The target was an ASCH domain-containing protein, with this sequence: MTTQEKEKTVVITLAKKFFAKHISSGKNTNFRKHLEEGRKIHTIRSNYDMWSHDINKINNGGYVLSIRQWQDKPYRSRQEEIKRLSKVGYERITMEYNPDTKEIKAIINGRQYLDVRKIAENDGLRWEDFTDWFFGQGMKKTLFQGIIIHFTDFRYQR

The starting antibody Fv, numbered sequentially along each chain, was: VH: EVQLVQSGPEVKKPGASIKVSCRASGYSFTDFEFTWVRQAPGQGLEWMGWINGNNGDTNSAQKFQGRVTMTTDTSTSTAYMEVRSLRSDDTAVYYCAREPIYYNPEYYDEYWGQGTLVTVSS VL: DIVMTQSPLSLPVTLGQPASISCRSSRGLLGSDGDNYLNWFQQRPGQSPRRLIHNALFRDSGVPDRFSGSGSRTDFTLKISRVEAEDVGVYYCMQTRQSTPTFGQGTKVEIK

Folding the sequences together gives this model.
């Protein structure tokens, strides 16, 4: 090669604080701490098609996942890189929320996963914070569709 | 509900300074960004700058750098914007707006002050 | 700075009919999170601006569902499905993808 290629990255950011209107608004998420401790082993995002495409670039070689955190507002503050991964997994997730019972039904890769509280734990969140993150505070939202981005070899569906 | 209340209208001579205040009701100040926007008579909106209520970081449009200062006072939940060396073309309504630093795109709001008319005339 | 260009600059509308405003940016507004950092504002005569749509697609709280945003990267549209008399005013797009936000020129909406 006549020029050196720089390592190509896929960037994902972890929120430093809970967002406005969340029940824990203004408090630290501690996602960085939980990631470093091995408690947070994945993150959950919408837009399955975009993320699965980008993760495949990592797993096909030539890209790494750069896990970062904005120190304050996105595009208004510096990012700090927390961790780099050259191997990243993913699974499709659908969550259905019943506002009357306050229960969540999780479908991962097309099959129901019964231990939904384990999903919150692995995401590095208390159950109440996890529930409110996706289905809280007057949203009237009963459906979430997206992707579990796995930072480890753990999988819900083997 | 959340309200932003700005200081009242002012008339200034060229060369003077103006400091506009924007008081936010009922909140911890530190997790909000304040934005300053002005509108000259008959003209569109012009972004002036933002200040991070958490850490005091600022940025401003290039045309205002060197003569605009933005500050906050967390004890009174008030943002301030000062324009020095006023000229007649600084005559405008000056607005503040506030939005959270951390937000869910599907679920957040922005609030605006009522505007402050600043007239610069000799 | 990113230049935001609105079209049309003046839009006469008929009550009860749809209306559409375009906004084009000189650079892509797509962030790494998959969102486009483009907001829409309404300013009624004599009033402060009010945000209608944030991040291209999302209605702010209390904004009627006749308002919708669409588009991606550099080309964005605000639609009003059925114009009401209260919709008169000037509409602005604004990018927030960079640390120096910029407004479009505005589109004046008037009843014919």
């Amino acid at each position: 090669m006549t020029t050196q290629e720089k390592e190509k990255t896929v960037v994902i950011t972890l929120a430093k604080k809970f967002f406005a209107k969340h029940i824990s608004s203004g408090k630290n998420t501690n996602f960085r701490k939980h990631l470093e401790e091995g408690r947070k082993i994945h993150t959950i995002r919408s837009n399955y098609d975009m993320w699965s495409h980008d993760i495949n670039k990592i797993n096909n070689g030539g890209y790494v996942l750069s896990i970062r955190q904005w120190q304050d507002k996105p595009y208004r503050s510096r990012q700090e890189e927390i961790k780099r991964l050259s191997k990243v997994g993913y699974e499709r997730i659908t969550m259905e929320y019943n506002p009357d019972t306050k229960e969540i039904k999780a479908i991962i890769n097309g099959r129901q996963y019964l231990d939904v509280r384990k999903i919150a734990e692995n995401d590095g969140l208390r159950w109440e914070d996890f529930t409110d993150w996706f289905f809280g505070q007057g949203m009237k939202k009963t459906l979430f569709q997206g992707i579990i981005i796995h930072f480890t070899d753990f999988r819900y569906q083997r | 509900e959340v309200q932003l209340v700005q200081s009242g209208p002012e008339v200034k001579k060229p060369g003077a300074s103006i400091k506009v205040s924007c008081r936010a009701s009922g909140y911890s100040f530190t997790d909000f960004e304040f934005t300053w926007v002005r509108q000259a008579p008959g003209q569109g909106l012009e972004w002036m700058g933002w200040i991070n209520g958490n850490n005091g970081d600022t940025n401003s449009a290039q045309k205002f750098q060197g003569r605009v200062t933005m500050t906050t006072d967390t004890s009174t939940s008030t943002a301030y914007m000062e324009v020095r060396s006023l000229r007649s073309d600084d005559t405008a309504v000056y607005y503040c707006a506030r939005e959270p630093i951390y937000y869910n795109p599907e679920y957040y709001d922005e609030y605006w002050g009522q505007g402050t008319l600043v007239t610069v005339s000799s | 700075d990113i230049v935001m260009t609105q079209s049309p600059l003046s839009l006469p509308v008929t009550l009860g009919q749809p209306a559409s405003i375009s906004c084009r940016s000189s650079r892509g507004l797509l962030g790494s999170d998959g969102d486009n950092y483009l907001n829409w504002f309404q300013q009624r005569p004599g009033q402060s601006p009010r945000r209608l749509i944030h991040n291209a697609l999302f209605r702010d709280s209390g904004v009627p569902d006749r308002f919708s945003g669409s588009g991606s990267r550099t080309d964005f549209t605000l639609k009003i499905s059925r114009v009401e008399a209260e919709d008169v005013g000037v509409y602005y797009c604004m990018q927030t993808r960079q640390s120096t936000p910029t407004f479009g020129q505005g589109t004046k909406v008037e009843i014919k």

Every structure and outcome here was computed from a model of the interface, and none was measured.

## Candidate 1: heavy-chain P100I

We begin in CDR-H3, where the heavy-chain swap P100I was predicted to bind far more weakly than the starting design. Pro100 had rested against the target's Ala20, and with isoleucine the antibody could no longer be placed reliably. Proline restricts the backbone, so its ring may have been holding the loop in shape. The proline stayed.

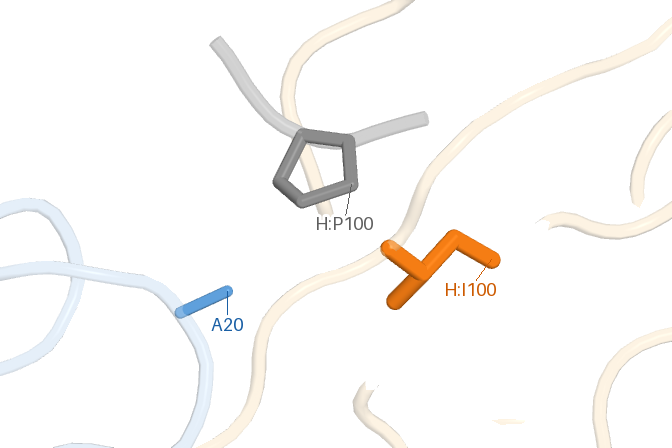
Heavy-chain P100I overlaid on the earlier pose near target Ala20, with the old side chain gray, the new one orange and target residues blue. Each close-up shows one of several predicted models, with close polar atoms joined by dashes; only those that persist from model to model count as bonds in the text.

## Candidate 2: heavy-chain D31Q

Heavy-chain D31Q, in CDR-H1, was also predicted to bind much more weakly. Asp31 had formed a salt bridge with the target's Lys17, whereas the glutamine version had no dependable binding pose. Glutamine can hydrogen-bond but carries no charge, which suggested that the attraction to lysine mattered.

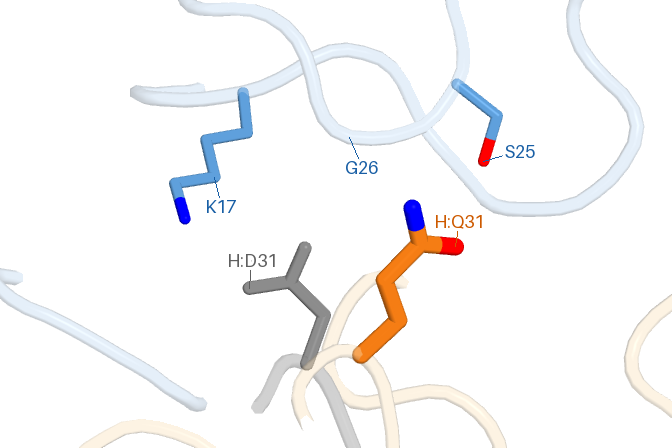
Heavy-chain D31Q overlaid on the earlier pose, with target Lys17, Ser25 and Gly26.

## Candidate 3: light-chain D33N

Over in CDR-L1, light-chain D33N weakened predicted binding sharply. Asp33 had made no consistent contact with the target, yet replacing its acid with an amide left the complex uncertain. The contacts did not explain this result, and the starting design remained the best so far.

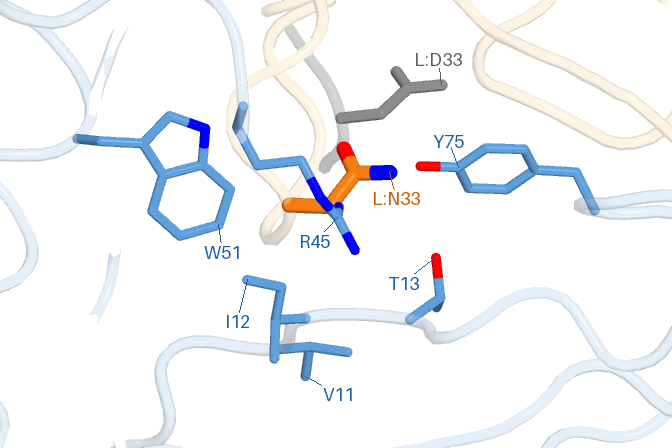
Light-chain D33N, with target residues including Val11, Arg45 and Tyr75.

## Candidate 4: heavy-chain Y107R

With heavy-chain Y107R, in CDR-H3, the antibody was predicted to bind more tightly. Tyrosine had lain against the target's Lys21 and Met139. Arginine kept those neighbours, added Phe19 and Gly136, and hydrogen-bonded to the backbone of Lys21, Asp132 and Gln137. It also made a salt bridge with Asp132.

Arginine probably suited this spot because its long stem could lie along nonpolar groups while its charged tip reached an acid and backbone carbonyls. This became the best design so far.

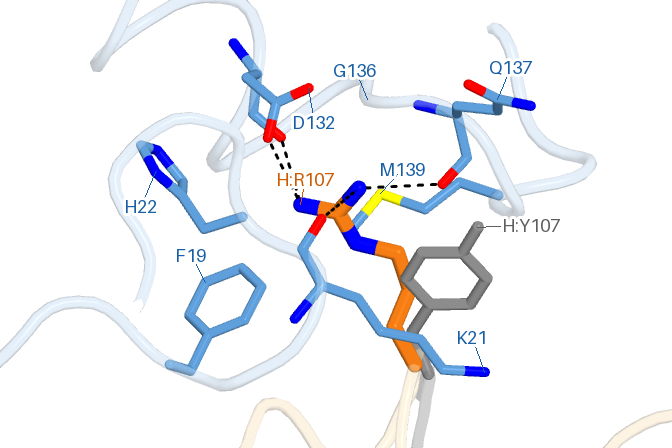
Heavy-chain Y107R, with target residues including Phe19, Lys21, Asp132, Gln137 and Met139.

## Candidate 5: heavy-chain Y111F

Heavy-chain Y111F left predicted binding about the same. Tyr111, at the end of CDR-H3, had only grazed the target's Lys21, and phenylalanine made no lasting contact. The hydroxyl apparently contributed little, and the swap was not kept.

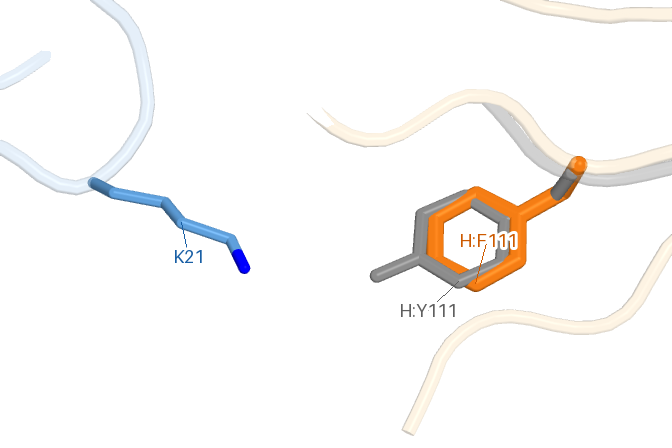
Heavy-chain Y111F, with target Lys21.

## Candidate 6: light-chain T96Y

The candidate carrying light-chain T96Y, in CDR-L3, was predicted to bind more weakly. Threonine and tyrosine alike only brushed the target's Arg76. Elsewhere, heavy-chain Glu33 gained packing against Arg76, heavy-chain Asn104 a hydrogen bond to the backbone of target Trp133, and light-chain Ser32 a contact with target Val11. These gains left the decline unexplained, a reminder that added contacts need not improve a design. Thr96 stayed.

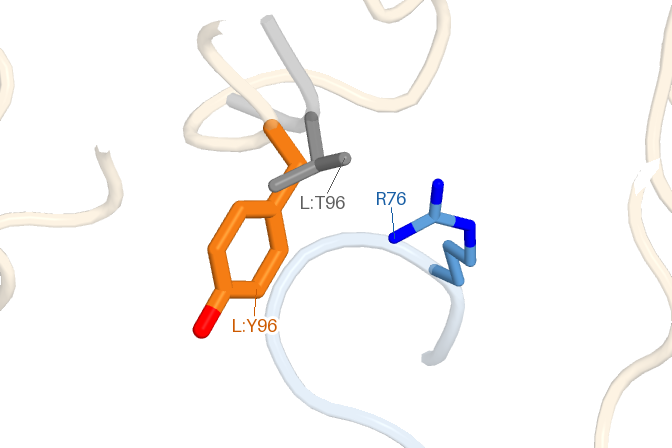
Light-chain T96Y, with target Arg76.

## Candidate 7: light-chain S32L and Q98S

The light-chain swaps S32L and Q98S came together, and the result was predicted to bind more tightly. In CDR-L1, Leu32 kept the backbone hydrogen bond that serine had made to the target's Tyr75 and added packing against its Val11. In CDR-L3, position 98 touched target Tyr75 and Arg76 only lightly, both before and after.

Leucine meeting valine offered a plausible hydrophobic explanation, but neither swap was tried alone, so neither could take the credit. Both joined heavy-chain Arg107 in the best design so far.

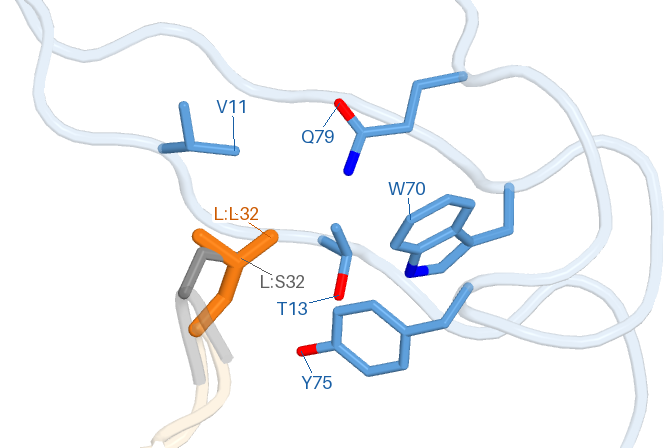
Light-chain S32L, with target Val11, Thr13, Trp70, Tyr75 and Gln79.

## Candidate 8: heavy-chain N104P

Back in CDR-H3, heavy-chain N104P was predicted to bind far more weakly. Asn104 had sat against the target's Phe19, and with proline no convincing arrangement of the complex emerged. Proline removes a backbone hydrogen-bond donor and limits how a loop can turn, either of which might have disturbed this stretch. The swap was dropped.

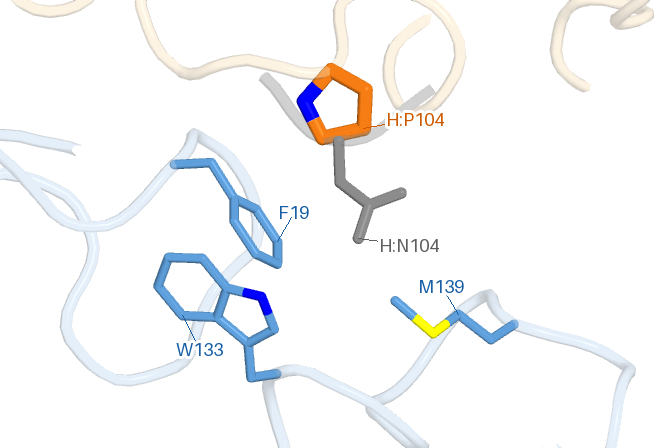
Heavy-chain N104P overlaid on the earlier pose, with target Phe19, Trp133 and Met139.

## Candidate 9: heavy-chain R107Y

Heavy-chain R107Y restored the original tyrosine, and predicted binding fell steeply. The ring still lay against the target's Phe19, Lys21 and Met139 and reached Gly138, while heavy-chain Tyr102 gained a hydrogen bond to target Asp72. Notice what vanished, though: the salt bridge with Asp132 and arginine's hydrogen bonds to the target backbone. Packing alone seemed a poor substitute for those polar interactions, and Arg107 stayed.

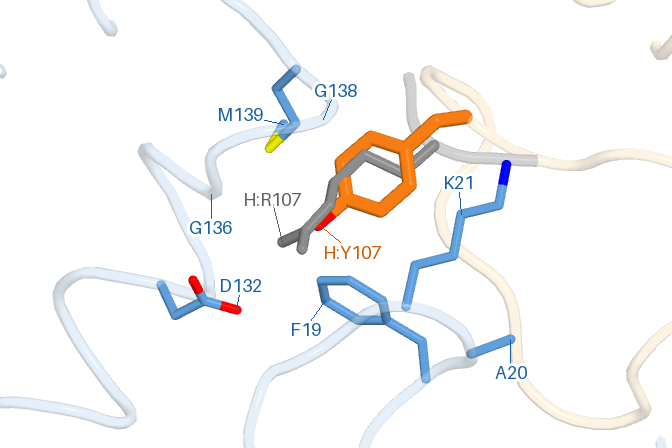
Heavy-chain R107Y, with target residues including Phe19, Lys21, Asp132, Gly138 and Met139.

## Candidate 10: heavy-chain N104E and R107L

Combining heavy-chain N104E and R107L gave a candidate predicted to bind much more weakly. Both original residues had touched the target's Phe19, but the new complex was too uncertain to assign contacts. Leucine could not reproduce arginine's polar bonds, and glutamate added charge to an already acidic loop. Either or both could have been responsible, and neither was kept.

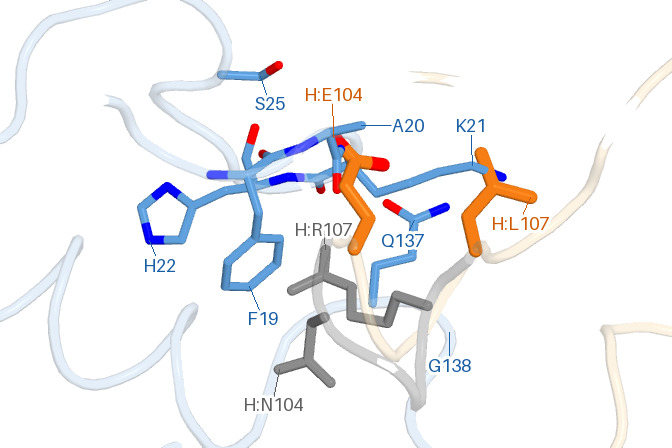
Heavy-chain N104E and R107L overlaid on the earlier pose, with target residues including Phe19, Lys21 and Gln137.

## Candidate 11: heavy-chain D31E and light-chain S98G

With heavy-chain D31E and light-chain S98G, the antibody was predicted to bind more weakly. Heavy-chain Glu31 kept the negative charge but lost the salt bridge to target Lys17, instead hydrogen-bonding to Ser25 and resting against Gly26. Light-chain Gly98 made a backbone hydrogen bond to target Arg76, which serine had only skimmed. The longer acid may have been poorly placed for Lys17, although glycine's flexibility could also have carried a cost. The pair was set aside.

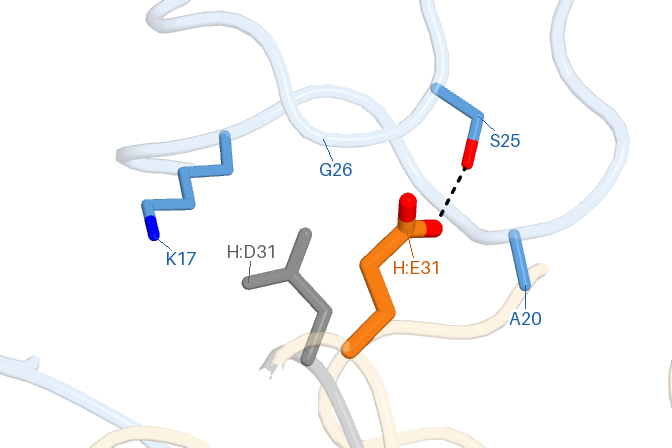
Heavy-chain D31E, with target Lys17, Ala20, Ser25 and Gly26.

## Candidate 12: heavy-chain Y103Q

Heavy-chain Y103Q, in CDR-H3, brought a large loss in predicted binding. Tyr103 had scarcely reached the target's Phe19, yet the glutamine variant could not be positioned with confidence. So faint a contact did not account for the loss; perhaps the ring supported the loop itself. Tyr103 was retained.

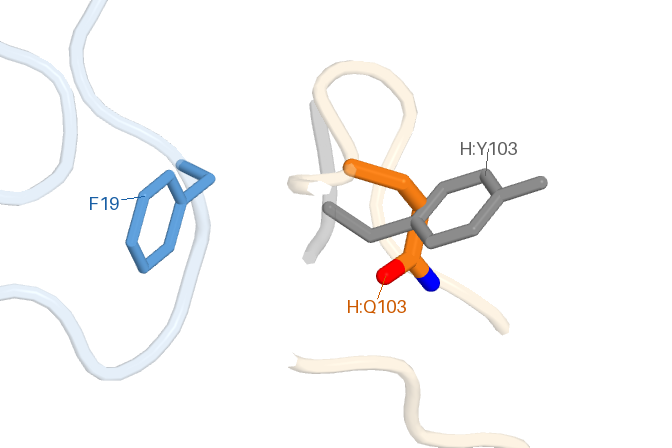
Heavy-chain Y103Q, with target Phe19.

## Candidate 13: heavy-chain Y102H

Next door, heavy-chain Y102H was predicted to bind far more weakly. Tyr102 had packed against the target's Lys16, Lys17 and Phe19, with a backbone-to-backbone hydrogen bond to Ala20. Histidine preserved that bond and the Lys17 contact and touched Asp72, but lost Lys16 and Phe19.

Elsewhere in the heavy chain, Pro100 gained a backbone hydrogen bond to target Lys73, Asn55 lost its hydrogen bond to target Asp72, and Glu106 lost its packing against target Lys141. The smaller, more polar ring seemed to cover this patch less well, and it was not kept.

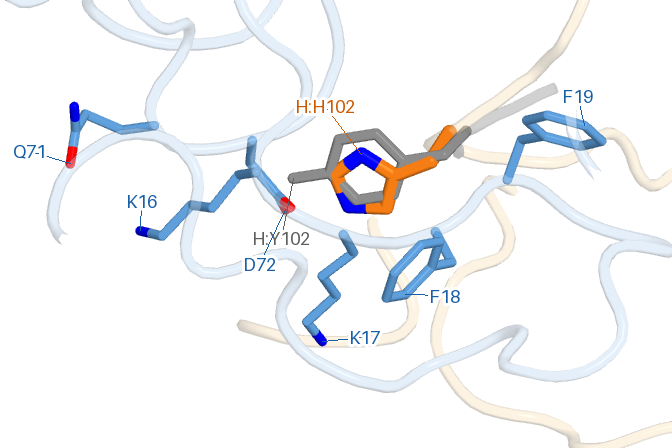
Heavy-chain Y102H, with target residues including Lys16, Lys17, Phe19 and Asp72.

## Candidate 14: heavy-chain Y102R

At the same position, heavy-chain Y102R also made predicted binding much weaker, this time without a trustworthy pose. Arginine removed the aromatic ring and would have brought positive charge near the target's Lys16 and Lys17. Together with the histidine result, this suggested that the site favored a large, uncharged ring. Tyr102 stayed.

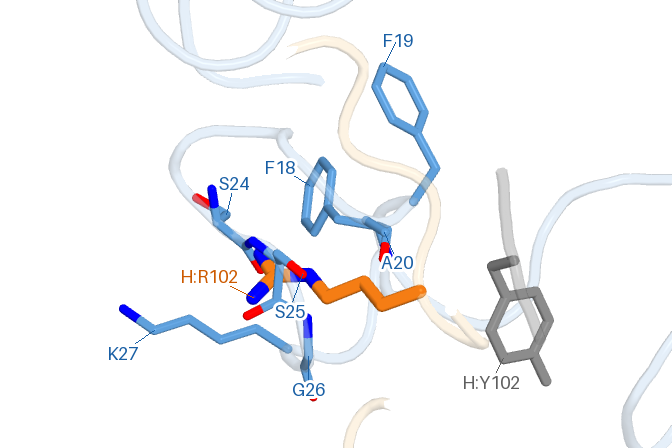
Heavy-chain Y102R overlaid on the earlier pose, with target residues including Phe18, Phe19 and Ala20.

## Candidate 15: light-chain R97D

Light-chain R97D, a charge reversal in CDR-L3, was predicted to bind far more weakly. Arg97 had leaned against the target's Tyr75, and with aspartate the binding geometry was unresolved. A long, positive side chain generally suits an aromatic ring better than a short acid does, but this swap could not separate length from charge. It was discarded.

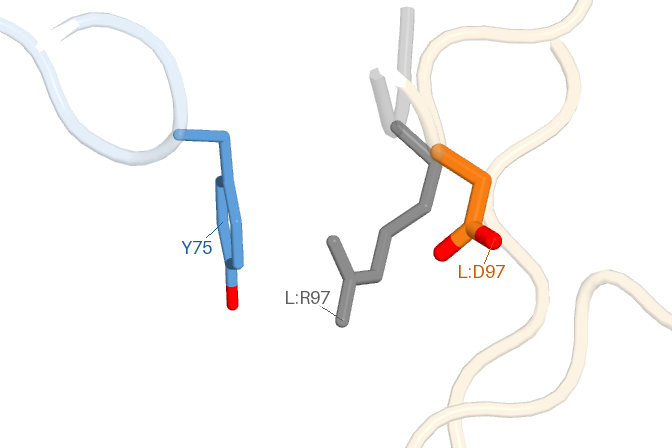
Light-chain R97D overlaid on the earlier pose, with target Tyr75.

## Candidate 16: heavy-chain R107D and light-chain T96I

Heavy-chain R107D paired with light-chain T96I greatly weakened predicted binding and left no reliable structure to inspect. Aspartate would be expected to repel the target's Asp132, arginine's former partner, whereas light-chain Thr96 had made only glancing contact with target Arg76. Still, the earlier swap at position 96 had also hurt, so the blame could not be divided. Neither swap went forward.

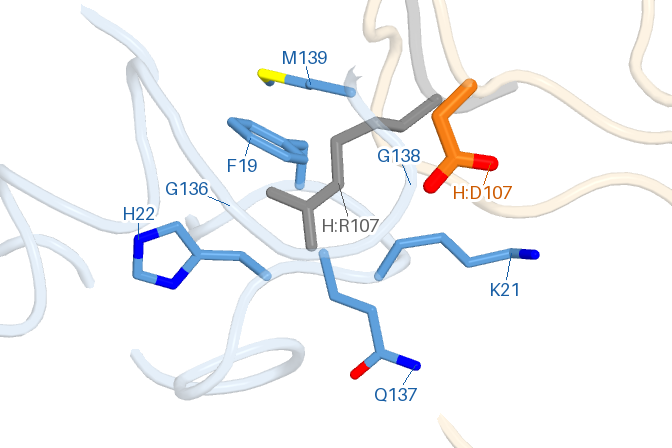
Heavy-chain R107D overlaid on the earlier pose, with target residues including Phe19, Lys21, Gln137 and Met139.

## Candidate 17: light-chain P101A

Light-chain P101A, in CDR-L3, was predicted to bind more weakly than the best design so far. Proline and alanine both had only marginal contact with the target's Arg76, so the contacts offered no explanation. A loosened loop was one possibility. The proline was kept.

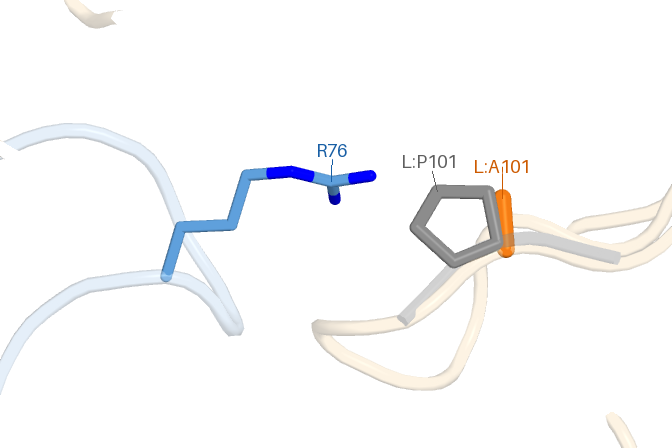
Light-chain P101A, with target Arg76.

## The final design

The best design overall was candidate 7, carrying heavy-chain Y107R with light-chain S32L and Q98S. It was predicted to bind far more tightly than the starting antibody, through a confidently modelled interface.

Its sequence was: VH: EVQLVQSGPEVKKPGASIKVSCRASGYSFTDFEFTWVRQAPGQGLEWMGWINGNNGDTNSAQKFQGRVTMTTDTSTSTAYMEVRSLRSDDTAVYYCAREPIYYNPERYDEYWGQGTLVTVSS VL: DIVMTQSPLSLPVTLGQPASISCRSSRGLLGLDGDNYLNWFQQRPGQSPRRLIHNALFRDSGVPDRFSGSGSRTDFTLKISRVEAEDVGVYYCMQTRSSTPTFGQGTKVEIK

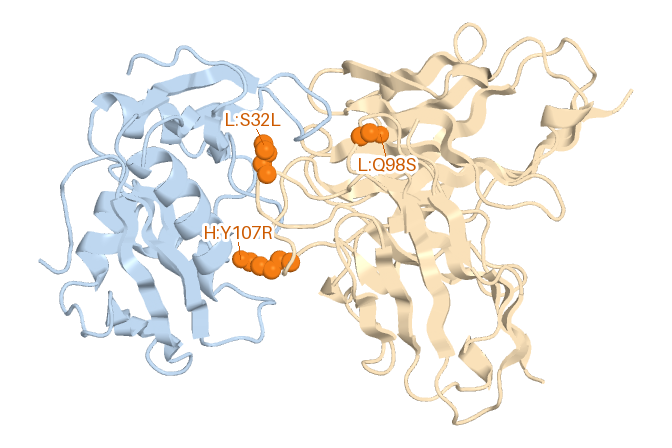
The whole final complex, with the target pale blue, the antibody pale orange and the side chains that differ from the start as orange spheres.

So what did this target want from a binder? In CDR-H3, the predictions favored arginine at heavy-chain 107, reaching target Asp132 and nearby backbone, and tyrosine at heavy-chain 102, covering target Lys16, Lys17 and Phe19.

Around these, heavy-chain acids met the target's basic residues: Asp31 paired with Lys17, Glu33 with Lys73 and Arg76, Glu99 with Lys73, Glu106 with Lys141, and Asp109 with Lys21. Of those acids, only Asp31 was varied, and designs keeping it fared best. CDR-H2, never changed, offered asparagines to target Asp72 and Trp50 to target Arg76.

On the light chain, the predictions favored Arg97 against target Tyr75, which light-chain Tyr37 also touched. They favored hydrophobic Leu32 beside target Val11 too, at least in company with light-chain Ser98.

They argued against removing the charge at heavy-chain 31 or 107, reversing it at light-chain 97, replacing heavy-chain Pro100 or light-chain Pro101, and putting proline at heavy-chain 104. Finally, they favored keeping heavy-chain Tyr103 and light-chain Asp33 and Thr96, because having little contact with the target did not make a residue safe to swap.